The target is a pentapeptide repeat-containing protein from Micromonosporaceae.

Target sequence: MTYATGDLVELASLPYAKYLQPFTAELEIGEDYSEAHVDGAEFDGVQAGGIRFSESALTSVTFTGGNFDRVRLDDVYVSRCRWIGGSWGETSFLNVSVLDSVLAGVQSYGAQWRRVVLKDCKIDSLNLRGARLQDVEFRDCDLTEVDFSDATLVGVTFPGTAIRRARFAKATVKKLDFRTARELDVALGWESLRGAVIGGDQLAEAAPALAQTLGLVVR

Starting binder sequence: SKLERQKALVKAFVDGFYEEFKAEHPGDEEALAEKREYLDNMQERFFEYLEADANGEDWLRIR

This is the structural model for those sequences.
């Protein structure tokens, strides 16, 4: 068995861990689930809009496509989950941890996240257009082509995270400090990052993109 | 098979991205060709994620 004990320790340390009950039922649109432990489920093309999980845990779950618009996660622990595609528009995450997970091609326009930590995740082509993120930490993640356009970011940090080809067009940002990011590559929307803090090495690497944003011609 | 169903869902998802882009860029053959290539590469990557999961492999290490 190659299962890492760290995940079990973190799950076991949650205030509600002792109340978790295995959940093996199908998801029903609009239903509210509490103290549920979803382990190993595979939701392929599932229609489950408007459901809520509270004080729950999702471990080793796979979501392929499907519609999860307006889902609410309140006090939810997520570990070793995989998202490939799918609609997660206008979702609400409050007090959520996402660990050792992959999000690829997820459409989450208009999402509202507050007090969310993502750690050791690979995030590829996540659409967060128009989202509101407050007190969100991307720790030790790989972000590729994440779209924060039209989003509001307050207290968002990227410690140890590689940010590749991110988009920030028309974003509103506050308390945004990129200096702990491992890589910073903004493909679009530098002009919307007024007040963001960067380091000298980041400035040097960003110089071509900044020049392009200002309309300078570099030969 | 389940893997085949999952790949079909990914393909439909990726094809939808292309059709949306095409509708917004009618007649721009160079942009369409570049987008098609980008999406083909993305689909291949997503298929690798699905195959790795089916084999019990660690997705986080797949490029």
């Amino acid at each position: 068995m190659t299962y890492a004990t760290g995940d079990l320790v973190e799950l076991a340390s949650l205030p509600y861990a002792k109340y978790l009950q295995p959940f093996t039922a199908e998801l029903e649109i609009g239903e509210d689930y509490s103290e549920a432990h979803v382990d190993g489920a595979e939701f392929d093309g599932v229609q489950a809009g408007g459901i809520r999980f509270s004080e729950s845990a999702l471990t080793s779950v796979t979501f392929t496509g499907g519609n999860f618009d307006r889902v609410r996660l309140d006090d939810v622990y997520v570990s070793r989950c995989r998202w490939i595609g799918g609609s997660w528009g206008e979702t609400s995450f409050l007090n959520v941890s996402v660990l050792d997970s992959v999000l690829a091609g997820v459409q989450s326009y208009g999402a509202q996240w507050r007090r969310v930590v993502l750690k050791d995740c690979k995030i590829d082509s996540l659409n967060l257009r128009g989202a509101r993120l407050q007190d969100v930490e991307f720790r030790d993640c790989d972000l590729t082509e994440v779209d924060f356009s039209d989003a509001t970011l307050v207290g968002v940090t990227f410690p140890g995270t590689a940010i590749r080809r991110a988009r920030f067009a028309k974003a509103t940002v506050k308390k945004l400090d990129f200096r702990t990011a491992r890589e910073l590559d903004v493909a679009l929307g530098w002009e919307s990052l007024r007040g963001a803090v960067i380091g000298g090495d980041q400035l040097a690497e960003a110089a071509p993109a900044l020049a392009q944003t200002l309309g300078l011609v570099v030969r | 098979s389940k893997l085949e169903r999952q790949k079909a869902l990914v393909k439909a998802f990726v094809d939808g991205f292309y059709e949306e882009f095409k509708a917004e860029h009618p007649g721009d053959e160079e942009a369409l060709a570049e987008k098609r290539e980008y999406l083909d590469n993305m689909q291949e990557r997503f298929f690798e994620y699905l195959e790795a999961d089916a084999n019990g492999e660690d997705w986080l290490r797949i490029r």

All structures and effects described here were predicted by computation rather than measured.

The first step changed tyrosine 49 to lysine in the binder's second helix, and predicted affinity was lower. Tyr49 had rested against the target's Ile84 and Ala104 and hydrogen-bonded to Asp124. Lysine reached the target's Val102 and Ala104 but formed no salt bridge with Asp124, so its charge apparently could not replace the ring and hydroxyl. The starting design remained the running best.

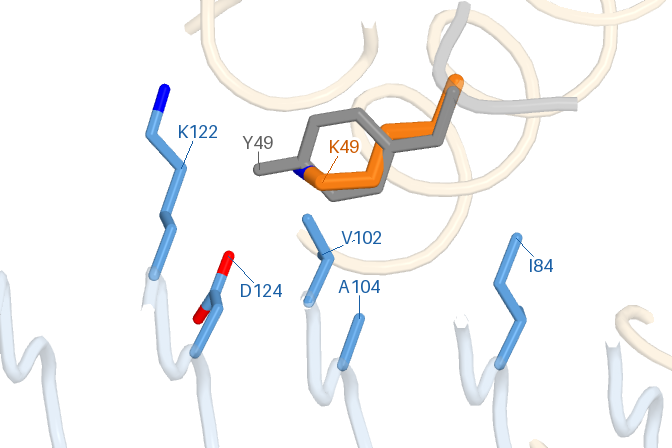
Tyrosine 49 (gray, old) to lysine (orange, new), with target residues including Ile84, Ala104 and Asp124 in blue. These views use one predicted model apiece and draw its polar contacts as dashes; the text counts only contacts that most of the models share.

Changing tyrosine 38 to glutamine, also in the second helix, left predicted affinity about the same. The binder gave up a hydrogen bond to the target's Glu145, which glutamine only grazed. Either that bond mattered little or gains elsewhere, such as binder Met42 meeting target Ser125, offset it. Tyr38 stayed.

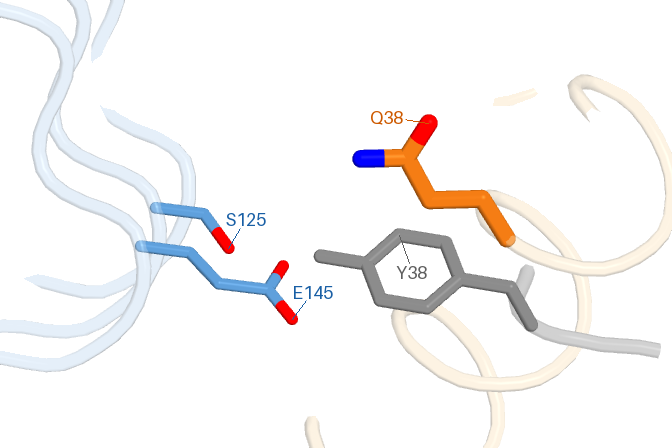
Tyrosine 38 to glutamine, with the target's Ser125 and Glu145.

In the first helix, glutamine 6 to histidine made no appreciable difference to predicted binding and was not kept. Histidine preserved the hydrogen bond to the target's Asp44 and the contact with Thr64, suggesting that either polar side chain could serve.

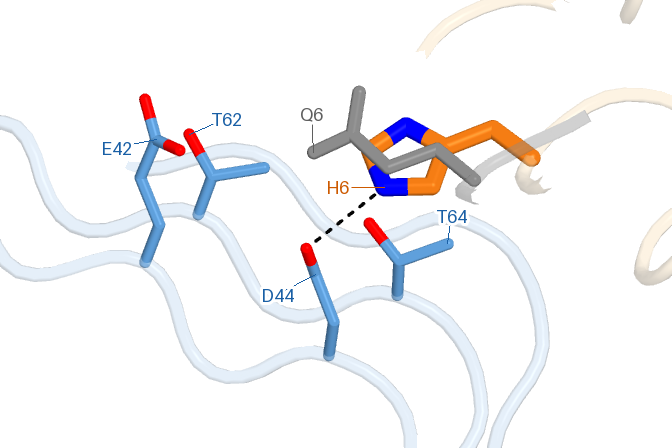
Glutamine 6 to histidine, with the target's Asp44 and Thr64.

With phenylalanine 46 changed to histidine in the second helix, the design was predicted to bind more weakly. Phe46 had covered the target's Ile84, Ala104 and Gly105. Histidine could not be placed reliably, so its contacts were unknown, though a polar ring plausibly suited this nonpolar patch poorly.

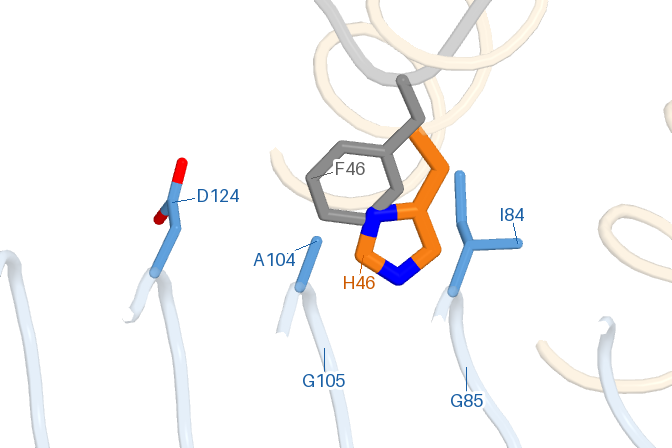
Phenylalanine 46 to histidine, with the target's Ile84, Ala104 and Gly105.

The next step paired phenylalanine 13 to isoleucine, in the first helix, with leucine 60 to glycine, in the binder's tail loop. Predicted affinity fell. Phe13 had lain against the target's Gly85, which isoleucine hardly reached, and glycine lost the contacts Leu60 had made with target Asp100, Val102, Cys121 and Lys122. Either loss could have been responsible, and neither substitution was kept.

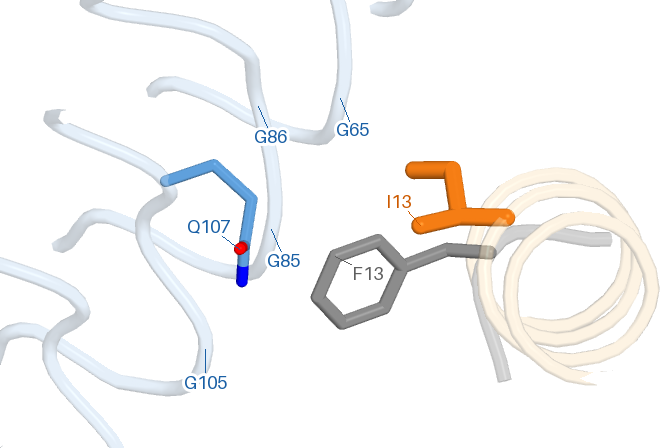
Phenylalanine 13 to isoleucine, with the target's Gly65, Gly85 and Gly86.

With phenylalanine 46 changed to leucine, the design was predicted to bind much more tightly and became the running best. Leucine covered the same target residues, Ile84, Ala104 and Gly105, while binder Phe13 gained contact with target Gly86, Ser87 and Gln107. A smaller side chain that was still nonpolar may have let the helices settle better against this surface. The gain came even though binder Tyr38 lost its hydrogen bond to target Glu145.

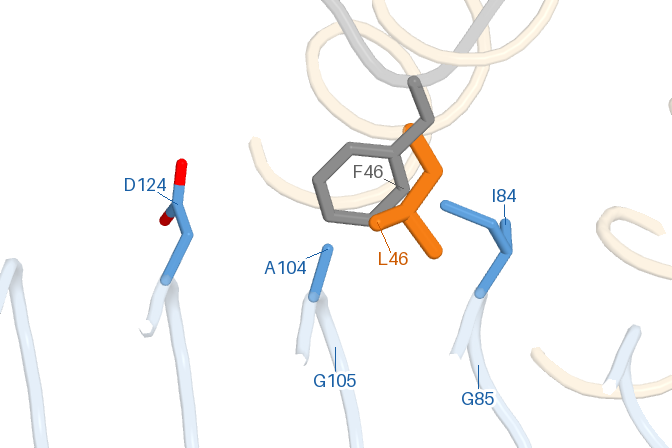
Phenylalanine 46 to leucine, with the target's Ile84, Ala104 and Gly105.

Aspartate 53 to tryptophan, in the second helix, left predicted affinity level with the new running best and was set aside. A salt bridge to the target's Arg82 gave way to packing against the same residue, apparently an even trade.

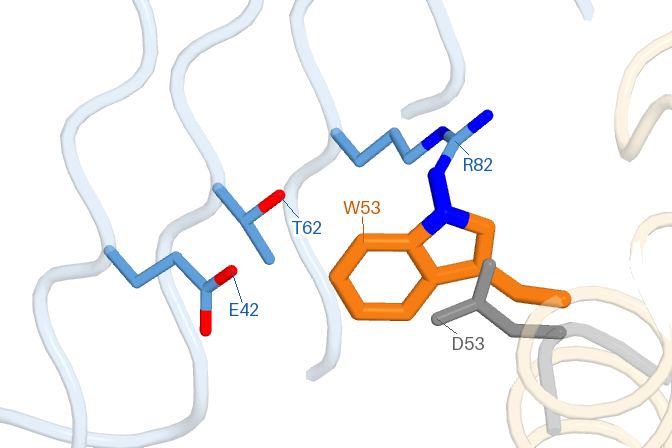
Aspartate 53 to tryptophan, with the target's Glu42, Thr62 and Arg82.

Changing leucine 46 to methionine gave a design predicted to bind about equally well. Methionine also lay over the target's Ile84, Ala104 and Gly105, consistent with this patch preferring a nonpolar chain to either ring tried there. Leu46 was carried forward.

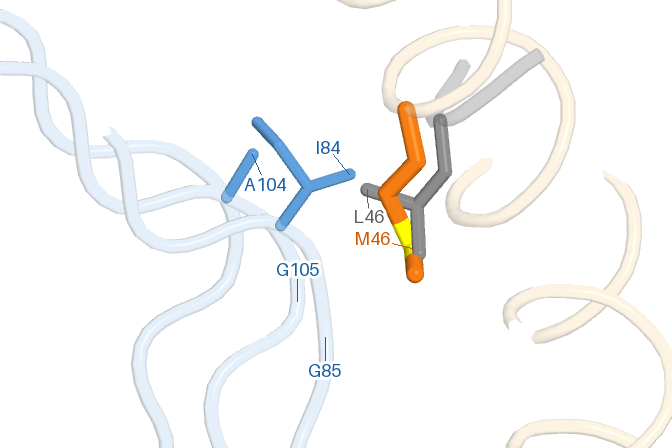
Leucine 46 to methionine, with the target's Ile84, Ala104 and Gly105.

In the tail, leucine 60 to tyrosine had little effect on predicted affinity and was not adopted. Leucine had touched the target's Val102 and Cys121, whereas tyrosine merely brushed Asp120 and Asp142. The leucine's packing therefore seemed dispensable in this design.

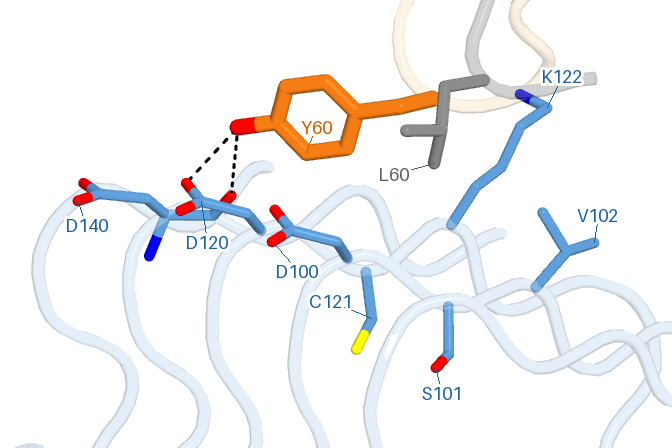
Leucine 60 to tyrosine, with the target's Val102, Asp120 and Cys121.

Next came aspartate 53 to phenylalanine, and predicted affinity was higher, making this the running best. In place of the salt bridge, the ring lay against the target's Arg82, Ile84 and Val102, while binder Trp59 lost contact with target Arg82 and Ile84. Tryptophan at position 53 had engaged only the arginine, so reaching the nonpolar strand residues may have made the difference.

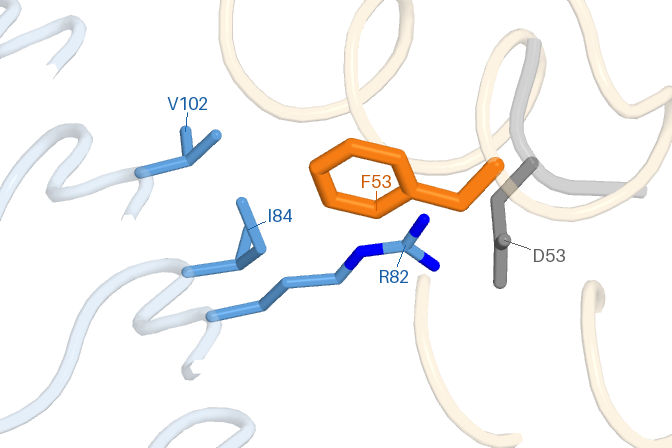
Aspartate 53 to phenylalanine, with the target's Arg82, Ile84 and Val102.

Phenylalanine 17 to asparagine, in the first helix, came together with arginine 45 to histidine, in the second. The design was predicted to bind more tightly, and both entered the running best. Asn17 maintained contact with the target's Gln107. His45 gave up the salt bridge to target Asp124, but binder Arg63 took it over, also pairing with target Glu145 and hydrogen-bonding to Ser125. Removing Arg45 may have made room for the tail's arginine, although neither substitution was tested alone.

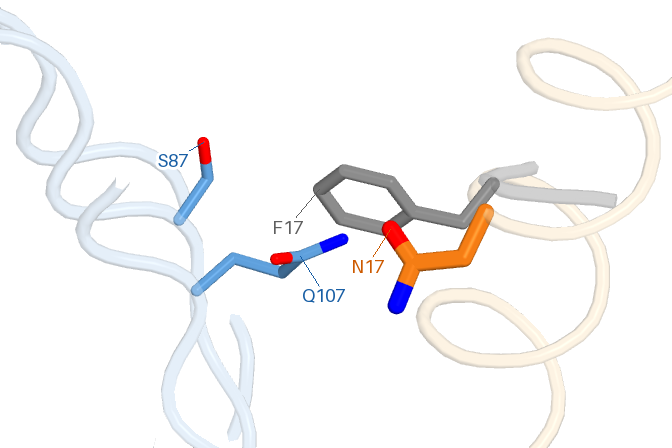
Phenylalanine 17 to asparagine, with the target's Ser87 and Gln107.

At the start of the first helix, lysine 2 to arginine left predicted binding essentially unchanged. Arginine retained the salt bridge to the target's Glu42 and also paired with Asp44. That may have added little because binder Arg5 already engaged the same aspartate. Lys2 stayed.

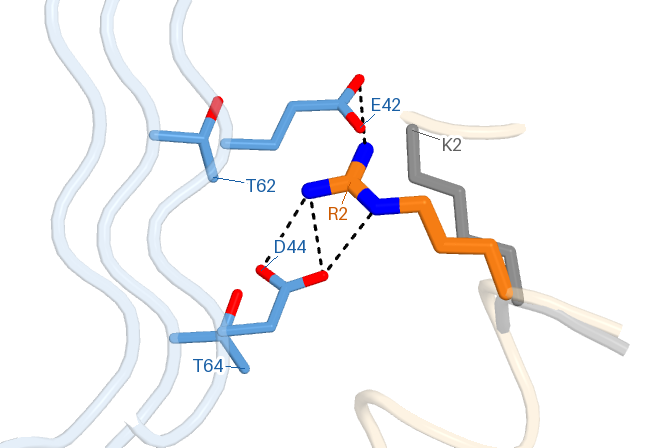
Lysine 2 to arginine, with the target's Glu42 and Asp44.

Changing phenylalanine 53 to tyrosine lowered predicted affinity. The ring still met the target's Arg82 and Ile84 but no longer Val102, and binder Arg63 lost its bonds to target Asp124 and Ser125. The added hydroxyl may have shifted the ring and disturbed the tail, and Phe53 was retained.

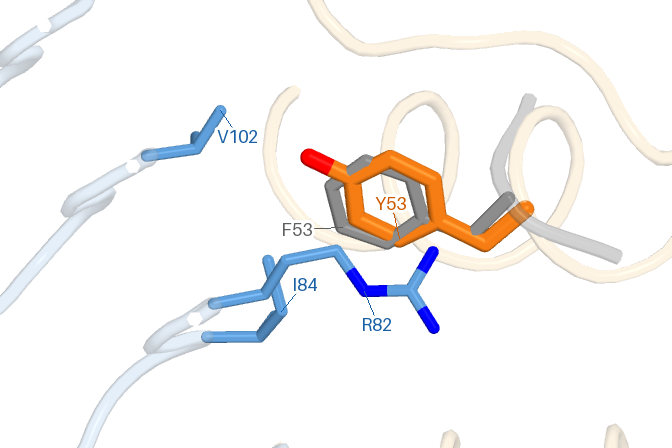
Phenylalanine 53 to tyrosine, with the target's Arg82, Ile84 and Val102.

After valine 10 to phenylalanine, in the first helix, the design was predicted to bind much more weakly. Valine had only skimmed the target's Thr64 and Ile84. The ring pressed against target Ile84 and Gly85, but binder Leu46 lost target Ile84 and Gly105, and binder Asn17 lost target Gln107. The extra bulk probably propped the surfaces apart.

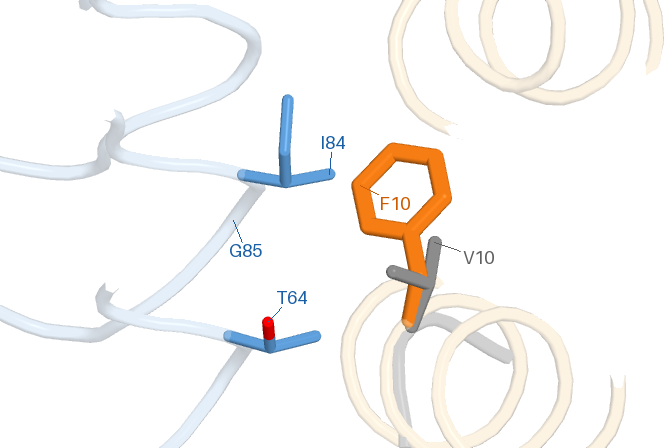
Valine 10 to phenylalanine, with the target's Thr64, Ile84 and Gly85.

Another step combined phenylalanine 13 to methionine with arginine 63 to tyrosine, and predicted affinity was far lower than for the running best. Methionine held on to the target's Gly85 but not Gly86 or Gln107. Tyrosine made no lasting contact where arginine had bonded to target Asp124, Ser125 and Glu145. Losing either the flat ring or the charge could have been costly, and their shares could not be separated.

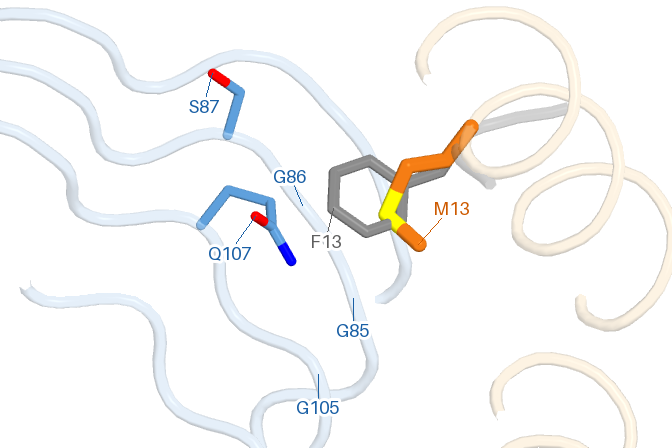
Phenylalanine 13 to methionine, with the target's Gly85, Gly86 and Gln107.

Leucine 9 to asparagine, in the first helix, together with phenylalanine 53 to glutamate gave about the same predicted affinity. Asn9 touched the target's Gly45 but lost Asp44 and Thr64, while Glu53 exchanged the ring's packing for a salt bridge to target Arg82. Binder Trp59 also returned to that arginine, but the contacts did not fully explain why the lost packing cost so little. Neither substitution was kept.

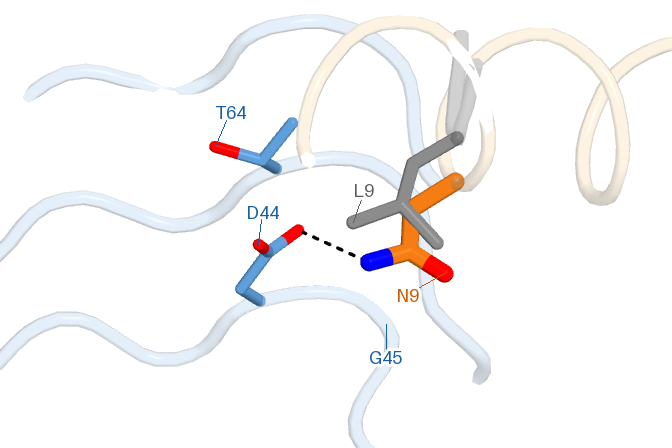
Leucine 9 to asparagine, with the target's Asp44, Gly45 and Thor64.

With leucine 9 changed to valine, the design was predicted to bind about as tightly as the running best, which stayed in place. Valine reached the same target residues, Asp44, Gly45 and Thor64, so a shorter nonpolar side chain seemed sufficient.

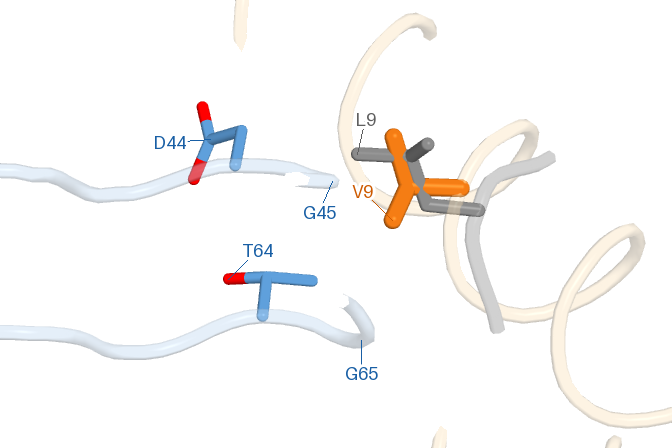
Leucine 9 to valine, with the target's Asp44, Gly45 and Thor64.

The best design overall carried phenylalanine 17 to asparagine, arginine 45 to histidine, phenylalanine 46 to leucine and aspartate 53 to phenylalanine. It was predicted to bind much more tightly than the start, with a confidently modelled interface.

Final binder sequence: SKLERQKALVKAFVDGNYEEFKAEHPGDEEALAEKREYLDNMQEHLFEYLEAFANGEDWLRIR

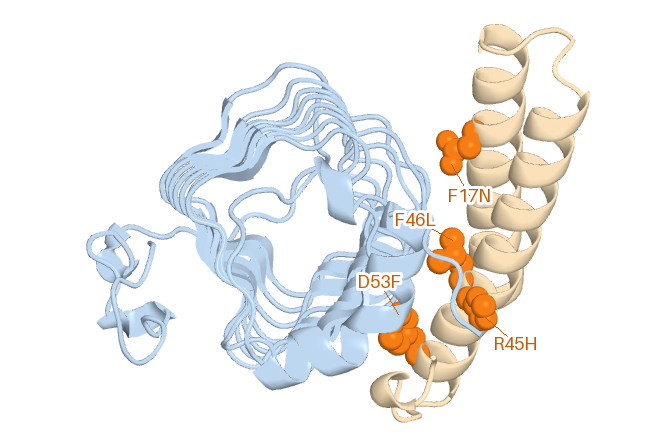
The final complex, with the target pale blue, the binder pale orange and side chains that differ from the start as orange spheres.

Against this target, the predictions favored a close-fitting nonpolar center with polar partners around it. The clearest preference was for leucine or methionine at binder position 46, over the target's Ile84, Ala104 and Gly105. Nearby, binder Tyr49 supplied both packing and a hydrogen bond to target Asp124. Phenylalanine at position 53 spanned the target's Arg82, Ile84 and Val102, although glutamate matched it when accompanied by Asn9. The predictions also favored keeping binder Phe13 over target Gly85 and Gly86, and binder Arg63 beside the target's acidic Asp124 and Glu145, but that evidence came only from paired substitutions.

Binder Lys2 and Arg5 complemented the target's Glu42 and Asp44, and positions 2, 6, 9, 38 and 60 tolerated the single substitutions tried. The predictions argued against a ring at binder position 46, lysine at 49, tyrosine in place of Phe53 and, especially, a bulky ring at position 10, where new contacts came at the expense of the central packing.